# Antibody Fv variants against a polyketide cyclase/dehydrase and lipid transport protein

Target, a polyketide cyclase/dehydrase and lipid transport protein from the Terrabacteria group: MYEFGESTVIRADLSAVWDTVTDVSAWPAWDPHEQQARLDGPFATGTTGWSKPRGGPATTWRLTEVVPRRRWASECDLPGGTLSGVTAYEPLDDRRIRCTKTIRVTGPLTPLFRFYFARRIRRDMLKTWAALETRSA

Starting Fv (heavy chain H: and light chain L:, each numbered sequentially): VH: EVQLVESGAEVKKPGSSVKVSCKASGYIFLNYPLHWVRQAPGQGLEWMGGIIPILGLAYYAQKFQGRVTITADESTSTAYMELSSLRSEDTAVYYCARQPRSDEEVEEVWGQGTTVTVSS VL: QSALTQPASVSGSLGQSVTISCTGTSSDLGDDSFVSWYQQHPGKAPNLMIYETTRASGVSNRFSGSKSGNTASLTISGLQAEDEADYYCSSEVSFDNVVFGGGTKLTVL

Co-folded model of the target and the binder:
Amino acid sequence: MYEFGESTVIRADLSAVWDTVTDVSAWPAWDPHEQQARLDGPFATGTTGWSKPRGGPATTWRLTEVVPRRRWASECDLPGGTLSGVTAYEPLDDRRIRCTKTIRVTGPLTPLFRFYFARRIRRDMLKTWAALETRSA
Amino acid sequence: EVQLVESGAEVKKPGSSVKVSCKASGYIFLNYPLHWVRQAPGQGLEWMGGIIPILGLAYYAQKFQGRVTITADESTSTAYMELSSLRSEDTAVYYCARQPRSDEEVEEVWGQGTTVTVSS
Amino acid sequence: QSALTQPASVSGSLGQSVTISCTGTSSDLGDDSFVSWYQQHPGKAPNLMIYETTRASGVSNRFSGSKSGNTASLTISGLQAEDEADYYCSSEVSFDNVVFGGGTKLTVL
Repeated sequence: MYEFGESTVIRADLSAVWDTVTDVSAWPAWDPHEQQARLDGPFATGTTGWSKPRGGPATTWRLTEVVPRRRWASECDLPGGTLSGVTAYEPLDDRRIRCTKTIRVTGPLTPLFRFYFARRIRRDMLKTWAALETRSA
Repeated sequence: EVQLVESGAEVKKPGSSVKVSCKASGYIFLNYPLHWVRQAPGQGLEWMGGIIPILGLAYYAQKFQGRVTITADESTSTAYMELSSLRSEDTAVYYCARQPRSDEEVEEVWGQGTTVTVSS
Repeated sequence: QSALTQPASVSGSLGQSVTISCTGTSSDLGDDSFVSWYQQHPGKAPNLMIYETTRASGVSNRFSGSKSGNTASLTISGLQAEDEADYYCSSEVSFDNVVFGGGTKLTVL
């Protein structure tokens, strides 16, 4: 098992941020790391989503936790393991939000994430949040 | 000791194909991506592509898309690079290299190089 | 034409410092890329010297790497005769896309 993540502060309205991130089909319009995305139902625990990131394979994932304007979590399968993520939004004041994303990897692909992919994924998280800040301004 | 040993030199005619092997030892083959880089006589280094062996996932420089195939055989800890439709410009030394991991002393291991000469 | 631009040659005297630059477009060398530096003596395979800012195993602390904007730099201090070689930068633009510079011949005077 391997766990990694990033955290940053963005200047945005929390409700606008939530509306932006929960509109999954629109992710390619603003997130530089998503080519295609869709959600097969409401943004709620149990709903299945699908996305094709730039530089990675298309994946099917499932929402495992949704707490409005606070947190959402998802999980997808890896060969012999899982890839899961938790994204949290902590309002610091009316204009600032601390964004945190934690990814957990299990199974035989753990060394690939730990030693090769995590560094880039963490940098990608920061760029996604910069784009989210712009989109939600 | 980590080693990459490549197959021997080859002389090929234009229009044919070449398949270079790269046998790994001294480490867990599946855990390390491996790249192919070539160098024409008197020229610089040129990245061709690579492979992630545990996924069987190969990727290619745009210049070589459609002419290069990179594969791996886990049972023999060997990667292969096949370049088709050879031209005289493909005359070069072909290297395989193992990508360094971030948790180790950074050490990229290179094969000894395979000279491929394309001539009629 | 190489995606990364390096000077064709640099020179320095024994004991001096030299810096070799490596410049690309923002898509070829920028915030998302990981830059490496290689040394190659004639007839030999390339040898990794720097991975980002980390020196490879066995590489002297005379070698250091940095990156600012779209330019990476390799600095070699205290030049020694064995430093005379060709030097290449590379940029891992994404995990599945790597580009090299054209190379720099270092002459030690």

All structures and binding effects described here were computed predictions, not experimental findings.

## H:p.Ser102Met and L:p.Ser94Trp

Together, H:p.Ser102Met and L:p.Ser94Trp were predicted to strengthen binding, and both entered the working design. Each serine had only grazed the target. H:Met102 lay against target Arg119 and shared a backbone hydrogen bond with Phe115, while L:Trp94 reached target Gly55, Phe117 and Arg120. Added packing may have helped, but the two contributions were not separated.

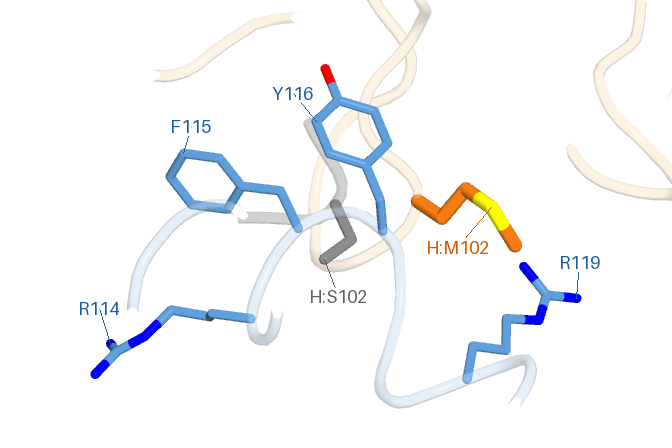
H:p.Ser102Met, with the old side chain gray, the new one orange, and target Arg114, Phe115, Tyr116 and Arg119 blue. Only one of the repeated predictions is pictured each time, with dashes for its possible hydrogen bonds; a bond that most other predictions lack is treated as absent in the text.

## H:p.Met102Tyr and L:p.Trp94Leu

The combination of H:p.Met102Tyr and L:p.Trp94Leu came out far behind in the prediction and was dropped. It replaced both newly packed side chains, but the variant could not be placed reliably on the target, leaving the cause unclear.

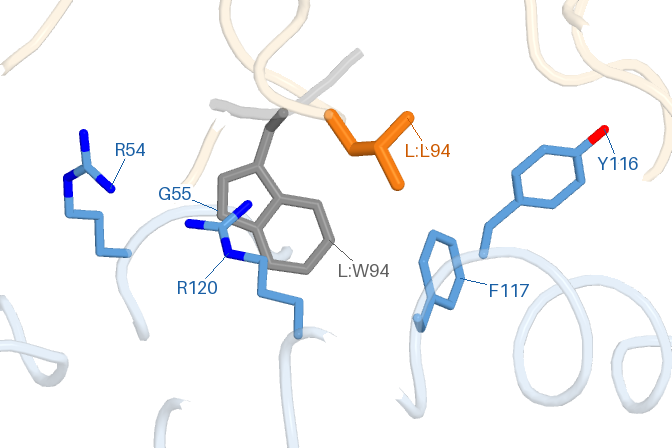
L:p.Trp94Leu beside target Gly55, Phe117 and Arg120.

## H:p.Asp103Asn

H:p.Asp103Asn was predicted to weaken binding, so aspartate stayed. It had rested against target Phe115. Asparagine is similar in size but neutral, which suggested that charge mattered near the target's arginines, although the new contacts were uncertain.

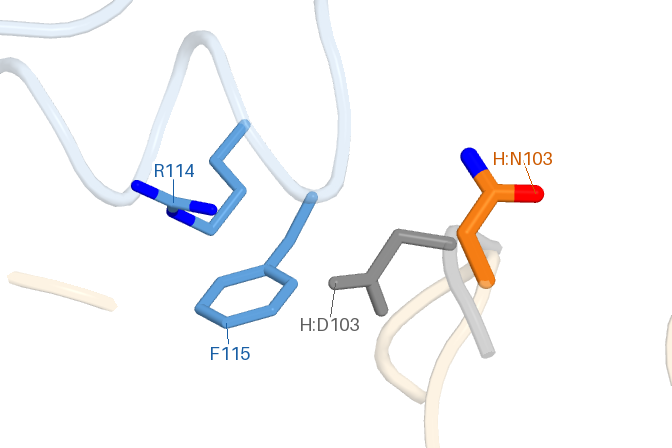
H:p.Asp103Asn beside target Arg114 and Phe115.

## L:p.Trp94His

L:p.Trp94His gave a much poorer predicted binder and was discarded. Histidine's smaller, more polar ring may have failed to span target Gly55, Phe117 and Arg120 as tryptophan had, but no dependable structure supported this inference.

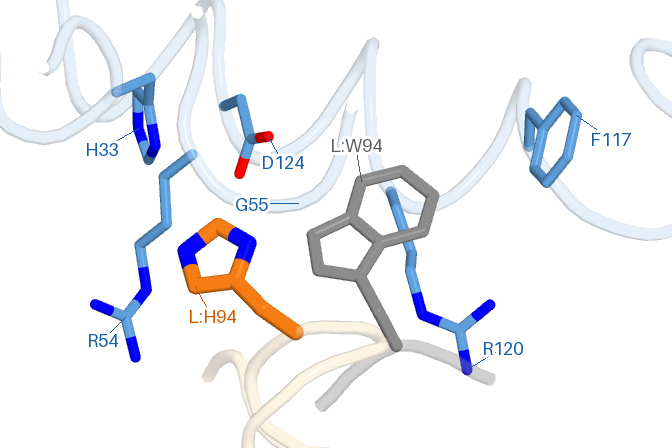
L:p.Trp94His among target Arg54, Gly55, Phe117 and Arg120.

## L:p.Asp31Glu

The change L:p.Asp31Glu was predicted to be highly damaging and was not kept. The aspartate had made backbone hydrogen bonds to target Arg123 and Lys127. Glutamate preserves the charge, so its extra length perhaps disturbed the loop, though the variant's placement was unreliable.

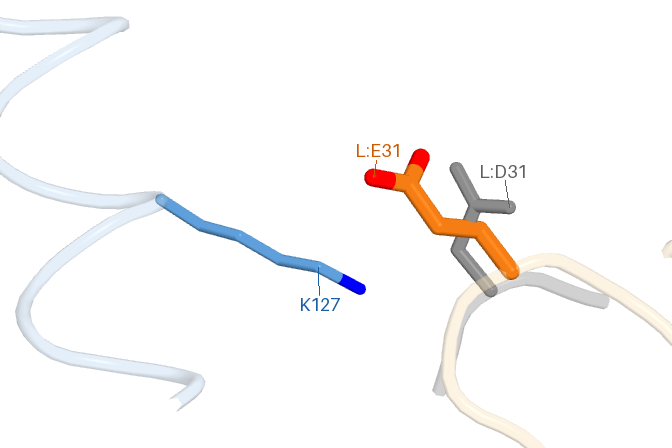
L:p.Asp31Glu, laid onto the earlier design's pose, near target Lys127.

## L:p.Val93Trp

With L:p.Val93Trp, predicted binding weakened greatly, and valine was retained. It had formed a backbone hydrogen bond to target Arg120. A second bulky ring beside L:Trp94 might have distorted the loop, but the model was too uncertain to show this.

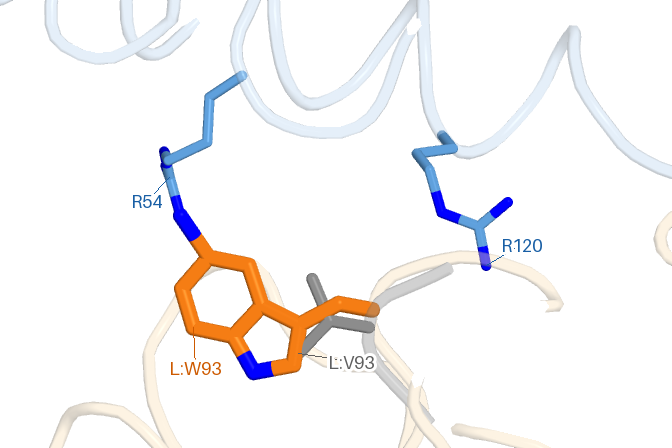
L:p.Val93Trp near target Arg54 and Arg120.

## H:p.Gln99Tyr

H:p.Gln99Tyr was predicted to be highly advantageous and joined the working design. Like glutamine, tyrosine touched target Tyr116 and made a backbone hydrogen bond to it. Elsewhere, H:Arg101 gained packing with target Tyr116 and L:Phe95 with target Arg120, while L:Asp31 lost its bond to target Lys127. The rigid ring may have helped by settling the surrounding loops.

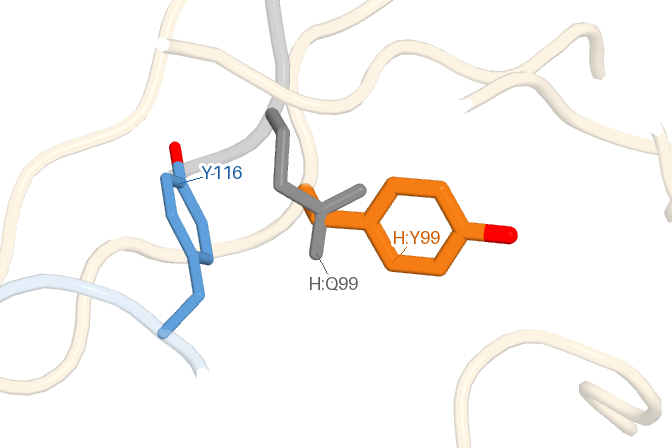
H:p.Gln99Tyr beside target Tyr116.

## H:p.Ile52Phe and H:p.Pro100Asn

The pair H:p.Ile52Phe and H:p.Pro100Asn came out ahead in the prediction, and both were carried forward. H:Phe52 kept isoleucine's contacts with target Leu112 and Phe117 and added Tyr116, plausibly suiting this nonpolar, aromatic patch. H:Asn100 brushed target Phe115, whereas proline had brushed Tyr116.

Among other shifts, H:Asn31 and H:Arg101 gained contacts with target Phe115, while H:Tyr99 lost its hydrogen bond. Neither change could be credited alone.

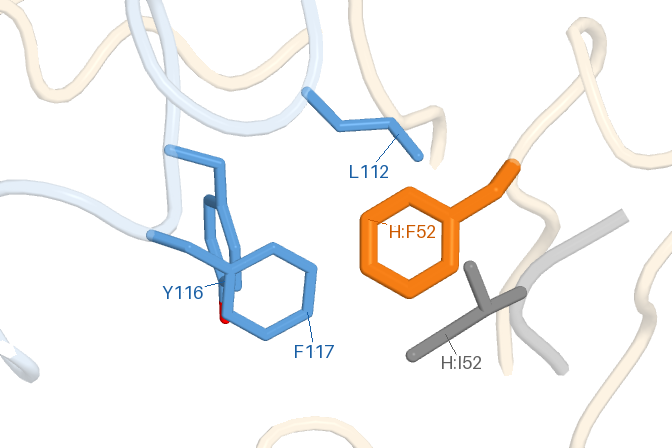
H:p.Ile52Phe beside target Leu112, Tyr116 and Phe117.

## L:p.Thr54Trp

L:p.Thr54Trp produced a poorer predicted binder and was set aside. Tryptophan leaned on target Arg119, which threonine had scarcely reached, but the salt bridge between L:Asp32 and target Lys127 disappeared. That loss may have outweighed the added packing.

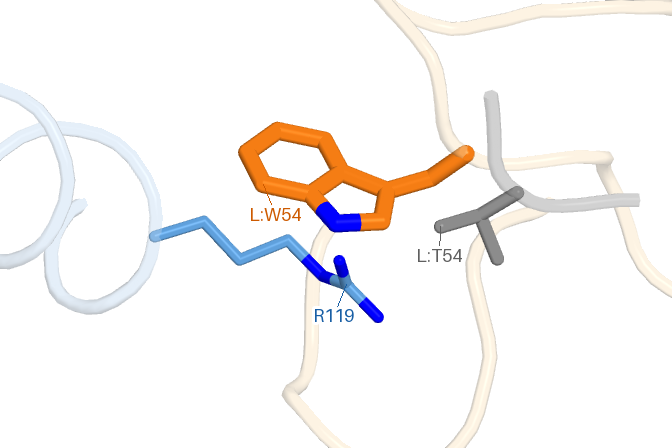
L:p.Thr54Trp beside target Arg119.

## H:p.Met102Ser

The reversion H:p.Met102Ser was predicted to strengthen binding and was adopted. Serine kept the contact with target Phe115 and the backbone hydrogen bond to Arg119, but gave up methionine's packing against Arg114. That target arginine now formed a salt bridge with H:Glu104, although H:Asp103 lost a bond to target Arg119. The smaller side chain probably left room for the charge pair.

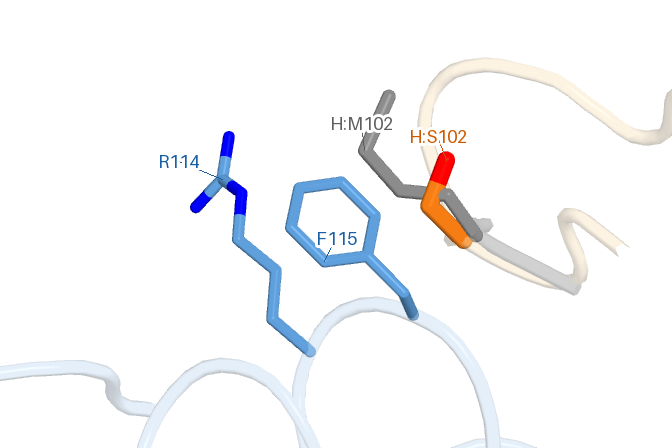
H:p.Met102Ser beside target Arg114 and Phe115.

## H:p.Ser102Tyr and L:p.Asp32Ser

Combining H:p.Ser102Tyr with L:p.Asp32Ser was predicted to be severely damaging, and neither was kept. H:Tyr102 lay against target Arg114, whose salt bridge with H:Glu104 vanished. L:Ser32 retained the backbone hydrogen bond to target Arg123 but lacked aspartate's bridges to Arg54 and Lys127. Lost charge pairing at either site, or both, could have explained the result.

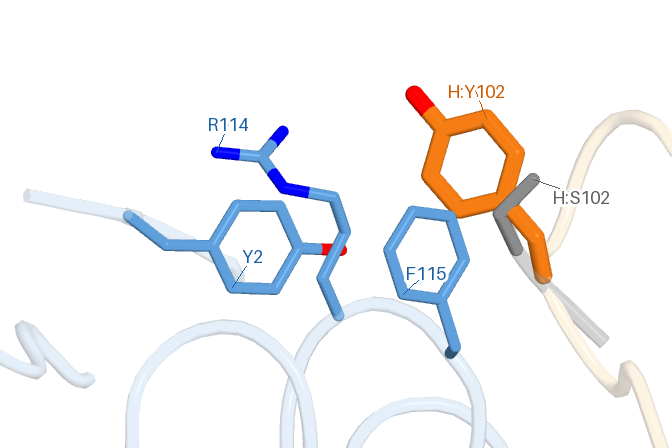
H:p.Ser102Tyr near target Tyr2, Arg114 and Phe115.

## H:p.Tyr99Arg and H:p.Arg101Leu

H:p.Tyr99Arg with H:p.Arg101Leu was predicted to be tolerated, leaving binding about level, and the working design stood. By this step H:Tyr99 had no consistent target contact, and its replacement only skimmed target Phe115 and Tyr116. H:Leu101 preserved the packing against target Tyr116 and the backbone hydrogen bonds to Phe115 and Arg119, suggesting that these did not need a charged side chain.

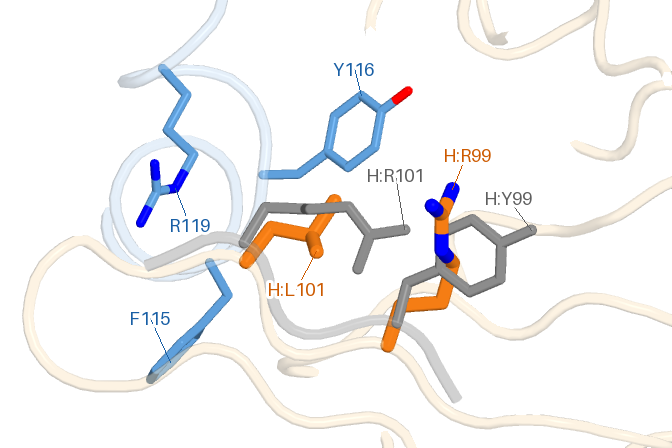
H:p.Arg101Leu and H:p.Tyr99Arg near target Phe115, Tyr116 and Arg119.

## L:p.Asp31Tyr and L:p.Glu92Phe

A variant carrying L:p.Asp31Tyr and L:p.Glu92Phe came out behind in the prediction and was dropped. L:Tyr31 added packing against target Arg123 and Lys127. However, L:Phe92 lost glutamate's hydrogen bond to target Tyr116 and salt bridge with Arg120, and L:Asp32 approached the like-charged target Asp124. The new packing apparently did not repay these polar costs.

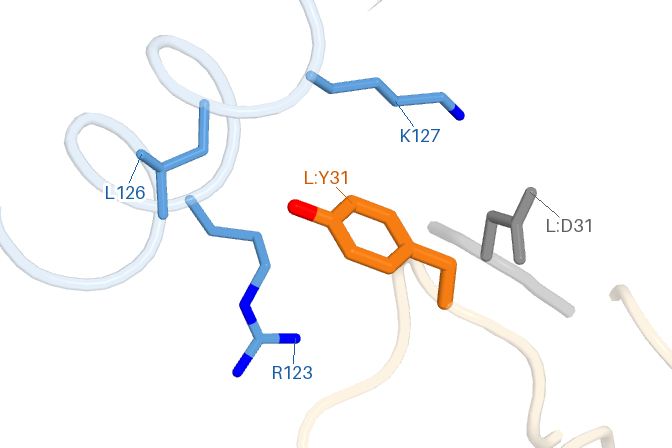
L:p.Asp31Tyr beside target Arg123, Leu126 and Lys127.

## H:p.Arg101Thr

H:p.Arg101Thr was predicted to weaken binding sharply, so arginine remained. Threonine still formed hydrogen bonds to target Phe115 and Arg119, but the backbone-to-backbone pairing with Phe115 and the packing against Tyr116 were gone. Because leucine had kept both, threonine's short, beta-branched shape was a likelier cause than lost charge.

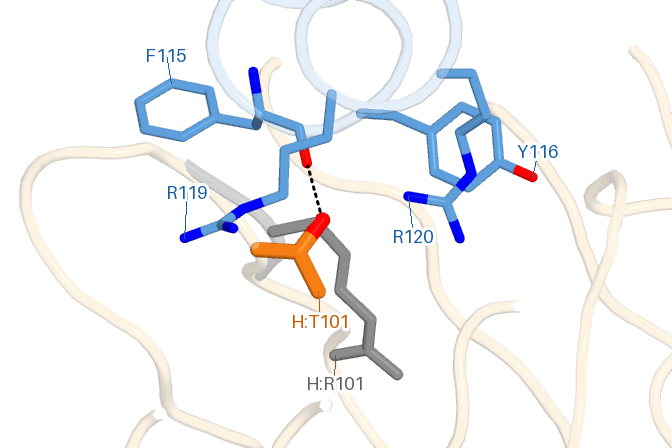
H:p.Arg101Thr near target Phe115, Tyr116, Arg119 and Arg120.

## L:p.Trp94Ile

The L:p.Trp94Ile variant was a poorer predicted binder, and tryptophan stayed. In the working design its ring now rested on target Gly55, whereas isoleucine met Phe117 and Arg120. Despite some gains elsewhere, L:Asp32 lost its links to target Arg123 and Lys127, and L:Val93 its bond to target Arg120. Tryptophan may have held the light chain in position for these interactions.

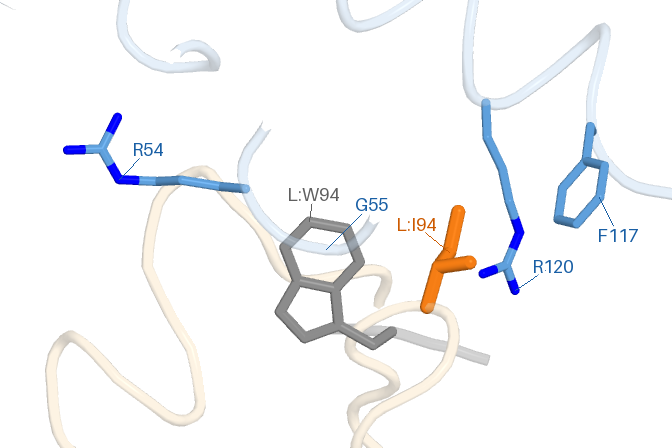
L:p.Trp94Ile among target Arg54, Gly55, Phe117 and Arg120.

## The design with H:p.Ile52Phe, H:p.Gln99Tyr, H:p.Pro100Asn and L:p.Ser94Trp

The best design overall carried these four changes and was a far better predicted binder than the starting Fv, with a confidently modelled interface.

Its sequence: VH: EVQLVESGAEVKKPGSSVKVSCKASGYIFLNYPLHWVRQAPGQGLEWMGGIFPILGLAYYAQKFQGRVTITADESTSTAYMELSSLRSEDTAVYYCARYNRSDEEVEEVWGQGTTVTVSS VL: QSALTQPASVSGSLGQSVTISCTGTSSDLGDDSFVSWYQQHPGKAPNLMIYETTRASGVSNRFSGSKSGNTASLTISGLQAEDEADYYCSSEVWFDNVVFGGGTKLTVL

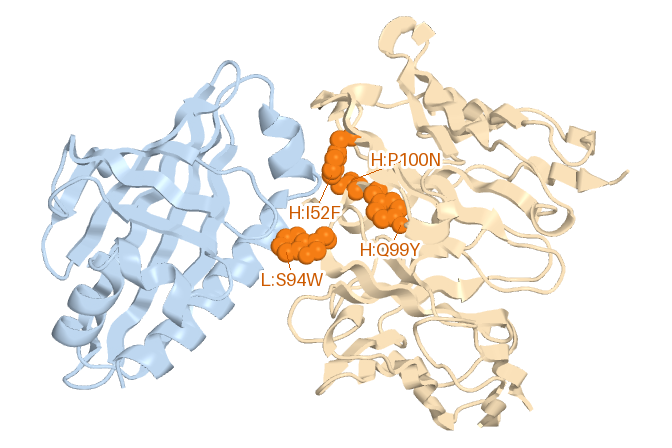
The whole final complex, with the target pale blue, the binder pale orange and side chains that differ from the start as orange spheres.

## What the predictions favored

The predictions favored nonpolar side chains over the target patch formed by Leu109, Leu112, Tyr116 and Phe117, supplied by H:Phe52, H:Ile54, H:Leu55 and L:Phe95. At H:101 they favored a residue that reached target Tyr116 while pairing with the backbone of Phe115, as arginine and leucine did. Tyrosine was preferred to glutamine at H:99, perhaps indirectly, and tryptophan fared best at L:94.

The target's basic residues called for acidic partners. H:Asp103 paired with Arg122, H:Glu104 with Arg114, L:Asp32 with Arg54 and Lys127, L:Glu52 with Arg123, and L:Glu92 with Arg120. A small serine at H:102 appeared to keep target Arg114 accessible.

The predictions argued against lengthening L:Asp31 to glutamate, placing tryptophan at L:54 or L:93, or shortening H:101 to threonine. More broadly, they disfavored added aromatic bulk that came at the expense of salt bridges.